The binder covers a mostly helical face of its target, a DUF2508 family protein from Eubacteriales. This face is mixed in character: tyrosines, leucines and small alanines offer greasy and aromatic surface, while acidic and basic side chains stand among them. A good partner therefore has to match shape in some places and charge in others.

Target sequence: MHLPLEGIAGTVSKIYHQILNVPYPQTEDEKLISSIKAAHSDWQRAEAMFHEVIDPDLIDYTIYDVLARKAKYTYLLKLAKSKGLDLDHKETASHG

The binder is a helical minibinder of 94 residues, and its first and third helices supply nearly all the contacts.

Starting binder sequence: SPLKGMKLSDETVDSALQAFDDASDAPREALKMKSPKDAMALLREAKKTIQSVIAILEAVDLEEYKDLLEAQQPQEKAVNKLLKYFDKKDKAMN

In silico complex, binder last:
Amino acid sequence: MHLPLEGIAGTVSKIYHQILNVPYPQTEDEKLISSIKAAHSDWQRAEAMFHEVIDPDLIDYTIYDVLARKAKYTYLLKLAKSKGLDLDHKETASHG
Amino acid sequence: SPLKGMKLSDETVDSALQAFDDASDAPREALKMKSPKDAMALLREAKKTIQSVIAILEAVDLEEYKDLLEAQQPQEKAVNKLLKYFDKKDKAMN
Repeated sequence: MHLPLEGIAGTVSKIYHQILNVPYPQTEDEKLISSIKAAHSDWQRAEAMFHEVIDPDLIDYTIYDVLARKAKYTYLLKLAKSKGLDLDHKETASHG
Repeated sequence: SPLKGMKLSDETVDSALQAFDDASDAPREALKMKSPKDAMALLREAKKTIQSVIAILEAVDLEEYKDLLEAQQPQEKAVNKLLKYFDKKDKAMN
């Protein structure tokens, strides 16, 4: 494990403190939240295709695609909850 | 099985999720292709990937991965249905 800190020099500490108040690059938690948003969007897109499909030979595919993307979204939400992530305002606006 | 009960590393879970994403994109890519044979080849590779993930998760057999496994199974079914669609198109072209 390593911090991005350059050590304990006084001047570096002051600049680093100001930099730390700026949003830090993606963490594992932020990556998971981003994946949840992407999975939700993928589920919405799969549902749109199911509603638009005309070719009867494609209907079964679209049904299973919706189920798969919903299941991935649900899994990622459960994973985030098991890790104790705060999902109130970071995860989705479409919670509904 | 030597995998039974083995907690997967975060890296392995991330790899399984990446495999899901890659295999999820294959149907959308296949539907854009002009050649049913090319579409089926892409889908067969996606199916191999999904089946490998399913086999690992089934062998590990831990409750904490059950939902991840349950996501992969409908995806395999989606790929199988699309393979049948393209097989039908390929036969109609011949």

On the target, the acidic D57 and D60 lie near Y61 and Y64, L67 and A68 sit in the middle of the site, and K72, Y75 and K78 lie further along. On the binder, F20 and P74 meet target A68, L17 and L68 meet target Y75, and A78 sits against target Y61 and Y64. Charged pairs surround these contacts: binder D21 with target K72, D67 with K78, K81 with D60, and K88 with D57.

Everything that follows, structures and outcomes alike, is computed; no variant here has been tested at the bench. Each variant is compared with the reference, the best design so far, and its chemistry is described first so that the reader can guess the result.

The first variant is K81->R, in helix 3. The lysine touches target D60, Y61 and Y64 and forms a salt bridge with D60. Predicted affinity is essentially unchanged, and the reference stays as it is. The arginine makes the same contacts and the same salt bridge, probably because it keeps the positive charge and the length that this acidic, aromatic spot accepts.

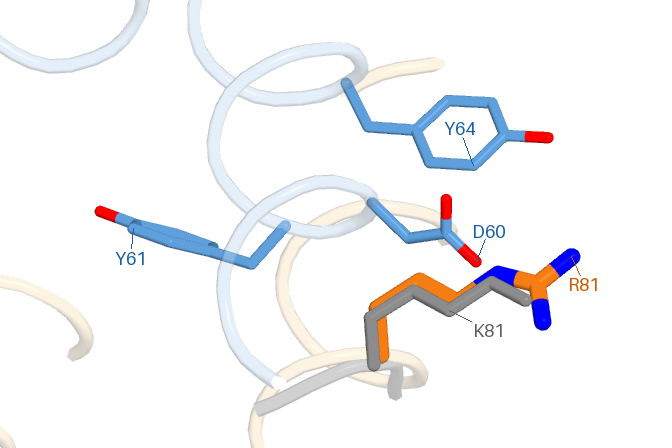
K81->R beside target D60, Y61 and Y64, with the old side chain in gray, the new one in orange and the target's residues in blue. The close-ups each come from a single predicted structure, whose polar contacts are dashed; the text goes by what most predictions agree on, which may be fewer bonds.

Next comes L82->F, one position along the same helix. The leucine rests against target Y61, and the replacement exchanges a branched aliphatic side chain for a larger aromatic ring. The variant falls far behind the reference in the prediction and is not kept. The model gives no reliable placement for it, so there are no new contacts to read; the ring may simply be too big for the space beside Y61.

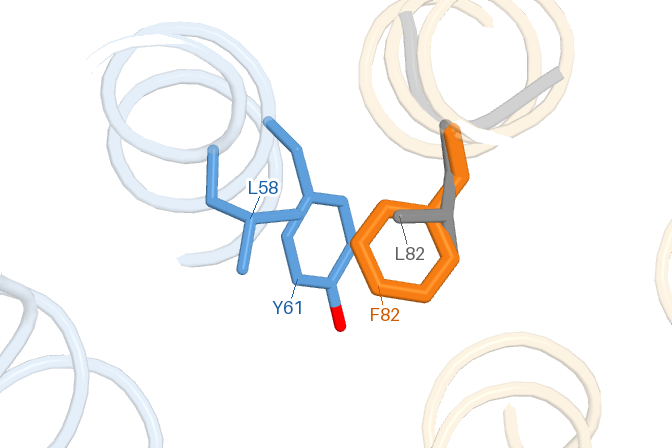
L82->F laid onto the earlier design's pose, near target L58 and Y61.

D21->S acts in helix 1, where the aspartate forms a salt bridge with target K72. Serine is smaller and uncharged. In silico the variant performs about as well as the reference, which is retained. The salt bridge is gone and serine makes only slight contact with K72, which suggests that this ion pair contributes little to the predicted affinity.

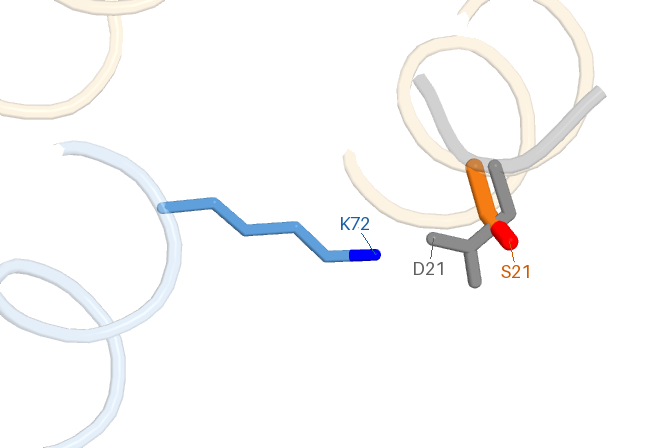
D21->S beside target K72.

L68->M + A78->E changes two positions in helix 3. L68 lies against target Y75, and A78 fits against target Y61 and Y64. One replacement keeps a hydrophobic side chain; the other puts a longer, negatively charged one where there was a methyl group. The modelled interface deteriorates severely, and neither replacement is adopted. No dependable pose emerges. Glutamate's size and charge may suit the tyrosines poorly, but the pair alone cannot show which change does the harm.

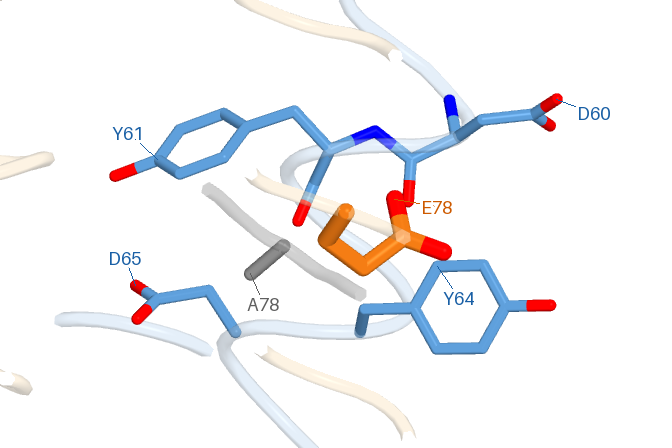
A78->E laid onto the earlier design's pose, near target D60, Y61, Y64 and D65.

L31->P returns to helix 1. The leucine makes only light contact with target M49, L58 and Y61. Predicted affinity barely moves, and the reference keeps its leucine. Proline has no lasting contact with the target, while the binder's A71 now touches target K72. The likeliest reading is that a side chain with so little contact has little to lose.

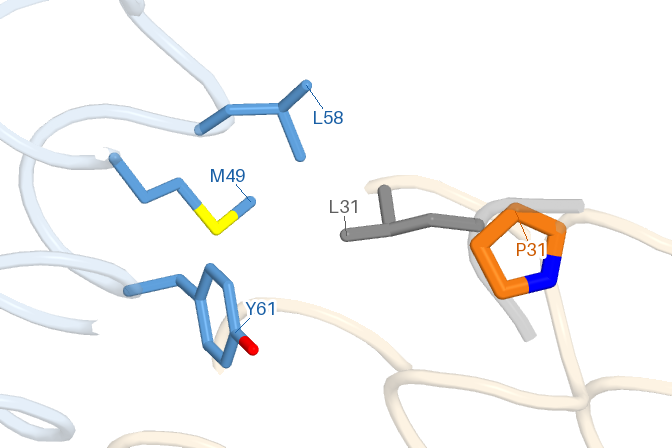
L31->P near target M49, L58 and Y61.

E64->L + Y85->R joins a loop position to one in helix 3. E64 lightly touches target Y75, whereas Y85 lies against target D57 and L58. The arginine brings a positive charge close to an acidic residue but gives up an aromatic ring. The pair is expected to reduce affinity greatly, and it is dropped. With no trustworthy pose, the new contacts are unknown. Losing the ring beside L58 may cost more than the charge near D57 returns, though the leucine at 64 could equally be at fault.

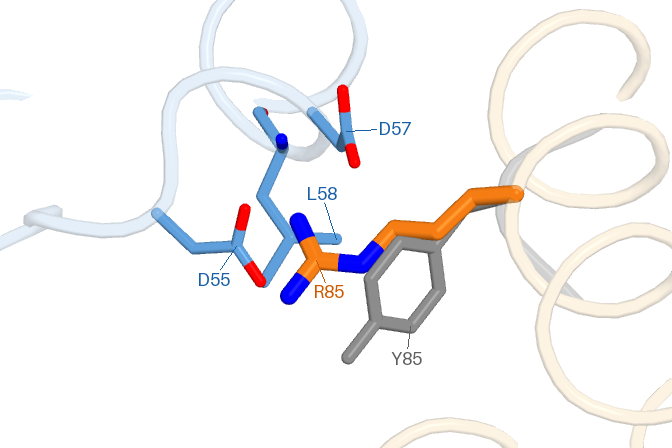
Y85->R laid onto the earlier design's pose, near target D55, D57 and L58.

P27->A + A78->N touches both helices around one target residue. P27 in helix 1 rests on target Y61, and A78 in helix 3 touches Y61 and Y64. The first replacement trims a side chain; the second adds a polar amide. This variant underperforms the reference by a wide margin in silico, and the reference is unchanged. The model cannot place it with confidence. Less nonpolar contact around Y61 is a plausible cause, but the two effects cannot be separated.

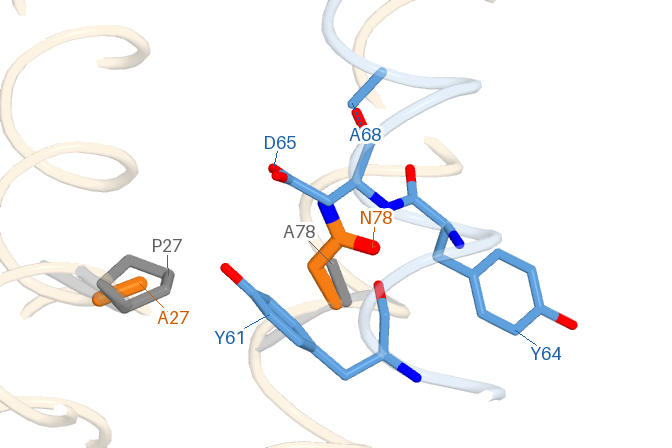
P27->A and A78->N laid onto the earlier design's pose, near target Y61, Y64, D65 and A68.

R28->W + K88->Y removes two positive charges. R28, in helix 1, forms a salt bridge with target D42 but also lies close to the like-charged R45 and R69. K88, in helix 3, forms a salt bridge with target D57. Both replacements are aromatic. The prediction puts the variant far behind, and both original residues remain. No credible pose is available. Losing the attraction to D42 and D57 may explain the drop, without showing which position matters more.

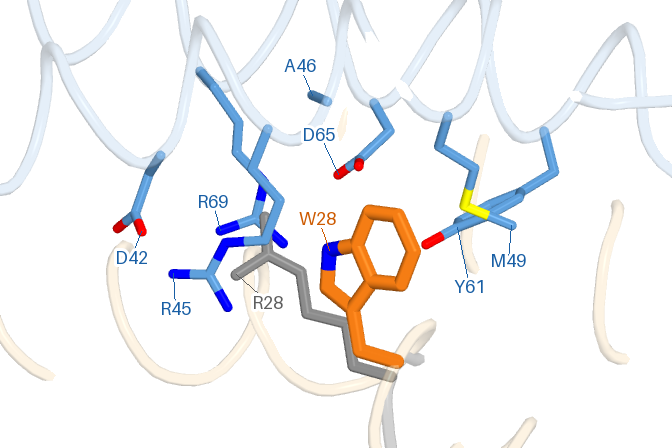
R28->W laid onto the earlier design's pose, near target D42, R45, A46, M49, Y61, D65 and R69.

Q75->F, in helix 3, replaces a polar side chain that only grazes target A68 with a large aromatic one. Predicted affinity is lower, plainly though not drastically, and the glutamine stays. The phenylalanine has no confidently modelled position. Its bulk may be hard to accommodate at the edge of this contact.

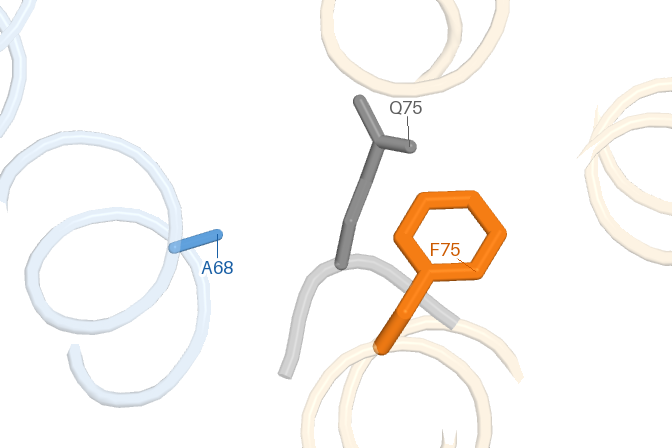
Q75->F laid onto the earlier design's pose, near target A68.

A78->W tests position 78 by itself. The alanine there touches target Y61 and Y64, and tryptophan offers those tyrosines a very large aromatic partner. The variant comes out far behind in the prediction, so alanine is kept. Again no reliable pose results. The simplest inference is one of size: the space that holds a methyl group probably cannot hold an indole.

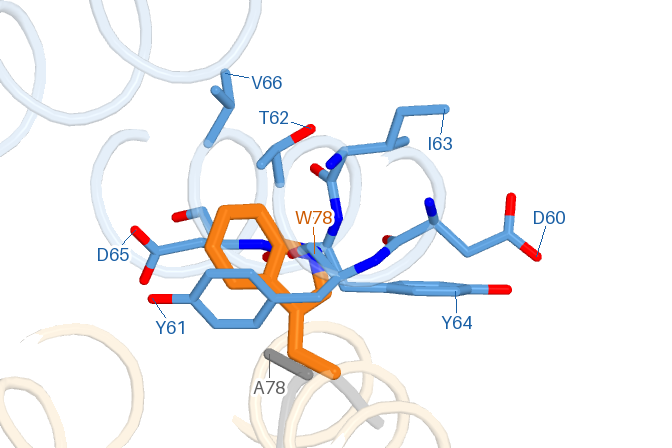
A78->W laid onto the earlier design's pose, near target D60, Y61, T62, I63, Y64, D65 and V66.

S24->R concerns helix 1, where the backbone of S24 hydrogen-bonds to target R69. The replacement leaves that backbone in place but adds a long, positively charged side chain. The modelled interface is worse, and the reference keeps its serine. The backbone hydrogen bond survives, and the arginine gains contact with target R69 and K72. Both are positively charged too, so repulsion probably outweighs the added contact.

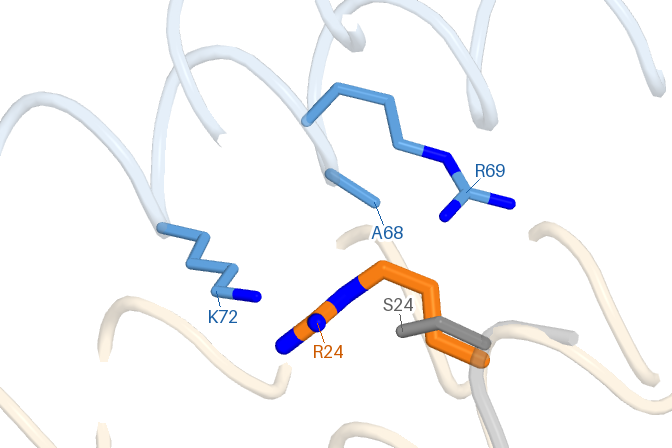
S24->R with the old binder laid onto the new pose, near target A68, R69 and K72.

A78->E places glutamate at position 78 with L68 left intact. The alanine's contacts are, as before, target Y61 and Y64. Predicted affinity is much lower, and the reference does not change. There is still no pose to trust, but the glutamate is now shown to be enough for a large loss on its own. Its extra size and its charge are both possible reasons.

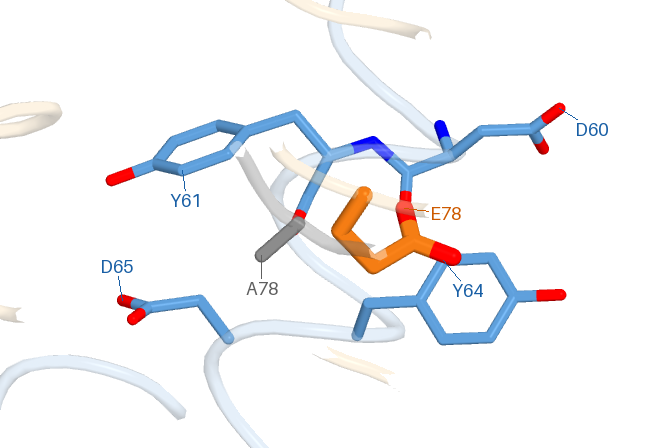
A78->E laid onto the earlier design's pose, near target D60, Y61, Y64 and D65.

S15->A + Q72->F pairs a helix 1 position with a helix 3 position, neither of which has any steady contact with the target. One replacement removes a hydroxyl group, and the other exchanges a polar side chain for an aromatic one. The variant far outperforms the reference in silico and takes its place, carrying both changes forward. Neither new residue touches the target. Elsewhere, binder L17 and A71 gain contact with target K72, while S24 loses its backbone hydrogen bond to R69 and R28 its salt bridge with D42. These modest exchanges do not explain so large a gain; better packing within the binder is possible, and the share of each replacement is unknown.

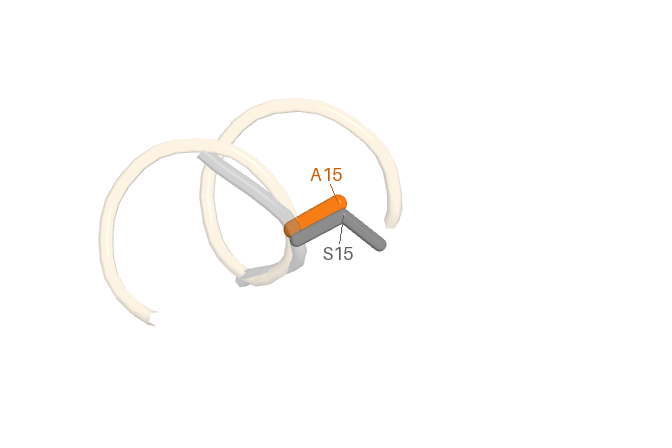
S15->A, with no target residue close enough to be drawn.

S24->N is made on the new reference, in which S24 makes only slight contact with target R69. Asparagine is a somewhat larger polar residue. The variant is expected to reduce affinity strongly, and serine stays. Yet the new residue touches R69 and its backbone hydrogen-bonds to it, while L17 loses its contact with target K72. The contacts do not account for a loss of this size; perhaps the position tolerates little added bulk.

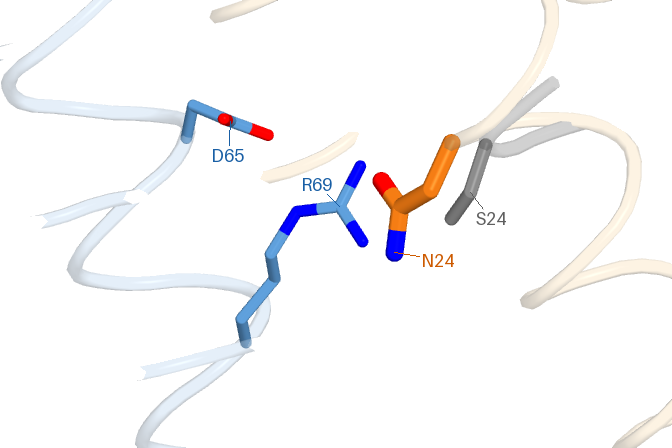
S24->N near target D65 and R69.

P74->N, in helix 3, replaces a rigid ring that rests on target L67 and A68 with a polar amide. The variant comes out ahead in the prediction and becomes the reference, now with A15, F72 and N74. Asparagine still touches L67 and A68. Around it, binder D10 forms a salt bridge with target K83, D67 reaches T74, and E70 touches target A71. Proline fits poorly within helices, so removing it may let helix 3 settle better against the target.

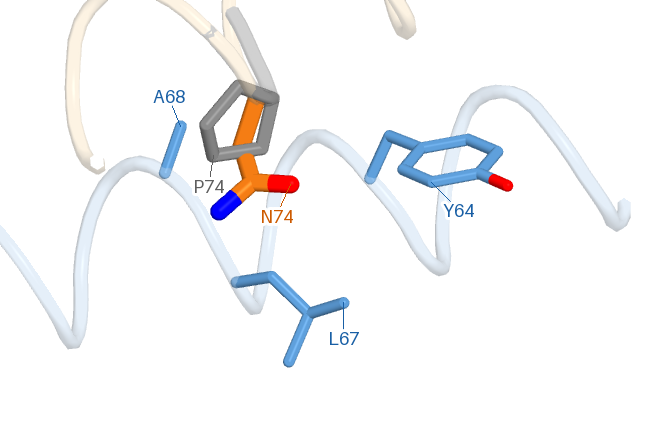
P74->N near target Y64, L67 and A68.

T12->E + D67->N combines a helix 1 position without steady target contact and a helix 3 position at the heart of a charged pair. D67 touches target T74 and Y75 and forms a salt bridge with K78; asparagine is similar in size but neutral. The modelled interface improves, and both replacements enter the reference. N67 touches T74, Y75 and K78 and hydrogen-bonds to K78, E12 still has no steady contact, and E70 loses its touch on target A71. The amide may keep a useful polar link without needing a full charge, but the gain cannot be assigned to either replacement.

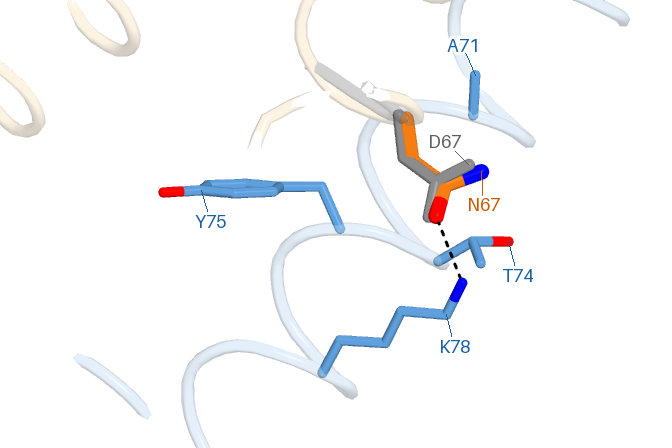
D67->N near target A71, T74, Y75 and K78.

N67->H + K88->V alters two contacts of helix 3. N67 touches target T74, Y75 and K78, with a hydrogen bond to K78, and K88 forms a salt bridge with target D57. Predicted affinity stays about level, and the reference stands. Histidine keeps the three contacts but loses the hydrogen bond, and valine has no steady target contact. Binder Y85 gains a hydrogen bond to target D55, which may offset part of what is lost.

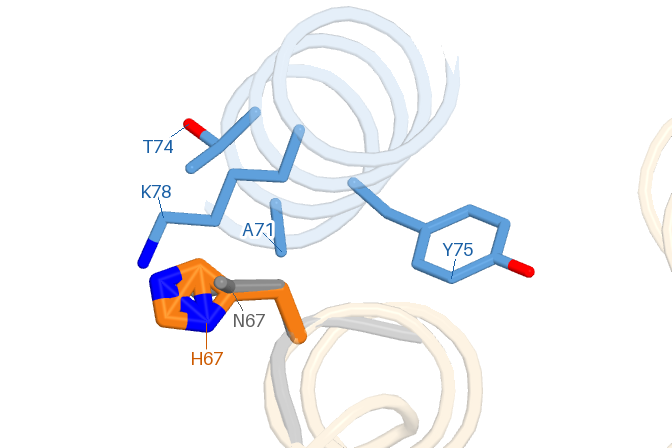
N67->H near target A71, T74, Y75 and K78.

The best design overall is therefore the one carrying T12->E, S15->A, D67->N, Q72->F and P74->N. Its predicted affinity is far higher than that of the starting binder.

Best binder sequence: SPLKGMKLSDEEVDAALQAFDDASDAPREALKMKSPKDAMALLREAKKTIQSVIAILEAVDLEEYKNLLEAFQNQEKAVNKLLKYFDKKDKAMN

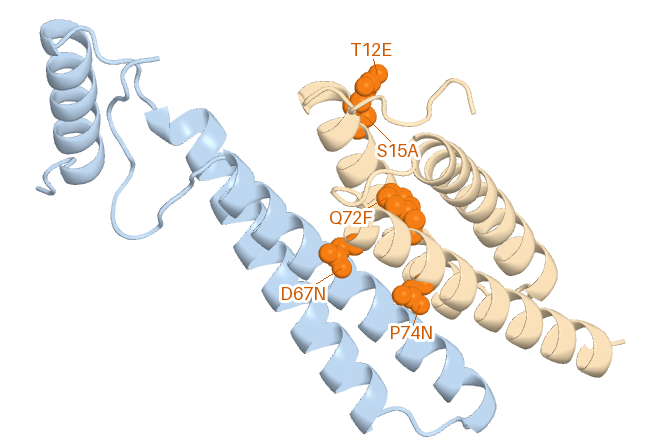
The whole final complex, with the target in pale blue, the binder in pale orange and the side chains that differ from the start as orange spheres.

What the predictions favor for this target is close, mostly nonpolar packing with selected polar contacts around it. The tightest demand is at binder position 78, against target Y61 and Y64. It wants a small side chain: tryptophan and glutamate each bring a large predicted loss alone, and asparagine appears in a pair that fails as badly. Next to it, position 82 wants leucine rather than phenylalanine against Y61.

Position 81 wants a long, positively charged side chain for D60, and lysine and arginine serve equally well. Position 24 is best kept as serine: arginine brings like charges together near R69 and K72, and asparagine does worse than its contacts suggest. Position 75 favors glutamine over a bulky aromatic residue.

In helix 1, L17 and F20 carry nonpolar contacts with Y75, L76 and A68, and also touch K72; in helix 3, L68 meets Y75. None of these three has been tested alone, so keeping them hydrophobic is a sensible default, not a demonstrated need. The same caution applies to P27 and Y85, which were changed only within failing pairs.

Not every charged contact earns its place. Losing the salt bridge from D21 to K72 costs almost nothing in the prediction. K88 pairs with D57, yet it was lost once in a failing pair and once in a pair that held level, so its value is unsettled. At position 67, a neutral polar residue facing K78 looks at least as good as aspartate, although every change there came with another. Position 31 tolerates proline, and position 74 favors asparagine over proline.

Finally, residues away from the target deserve attention. The largest predicted gain came from positions 15 and 72 together, neither of which touches it. What to avoid is clearer: bulk or charge at position 78, a larger ring at 82, and added positive charge beside R69 and K72.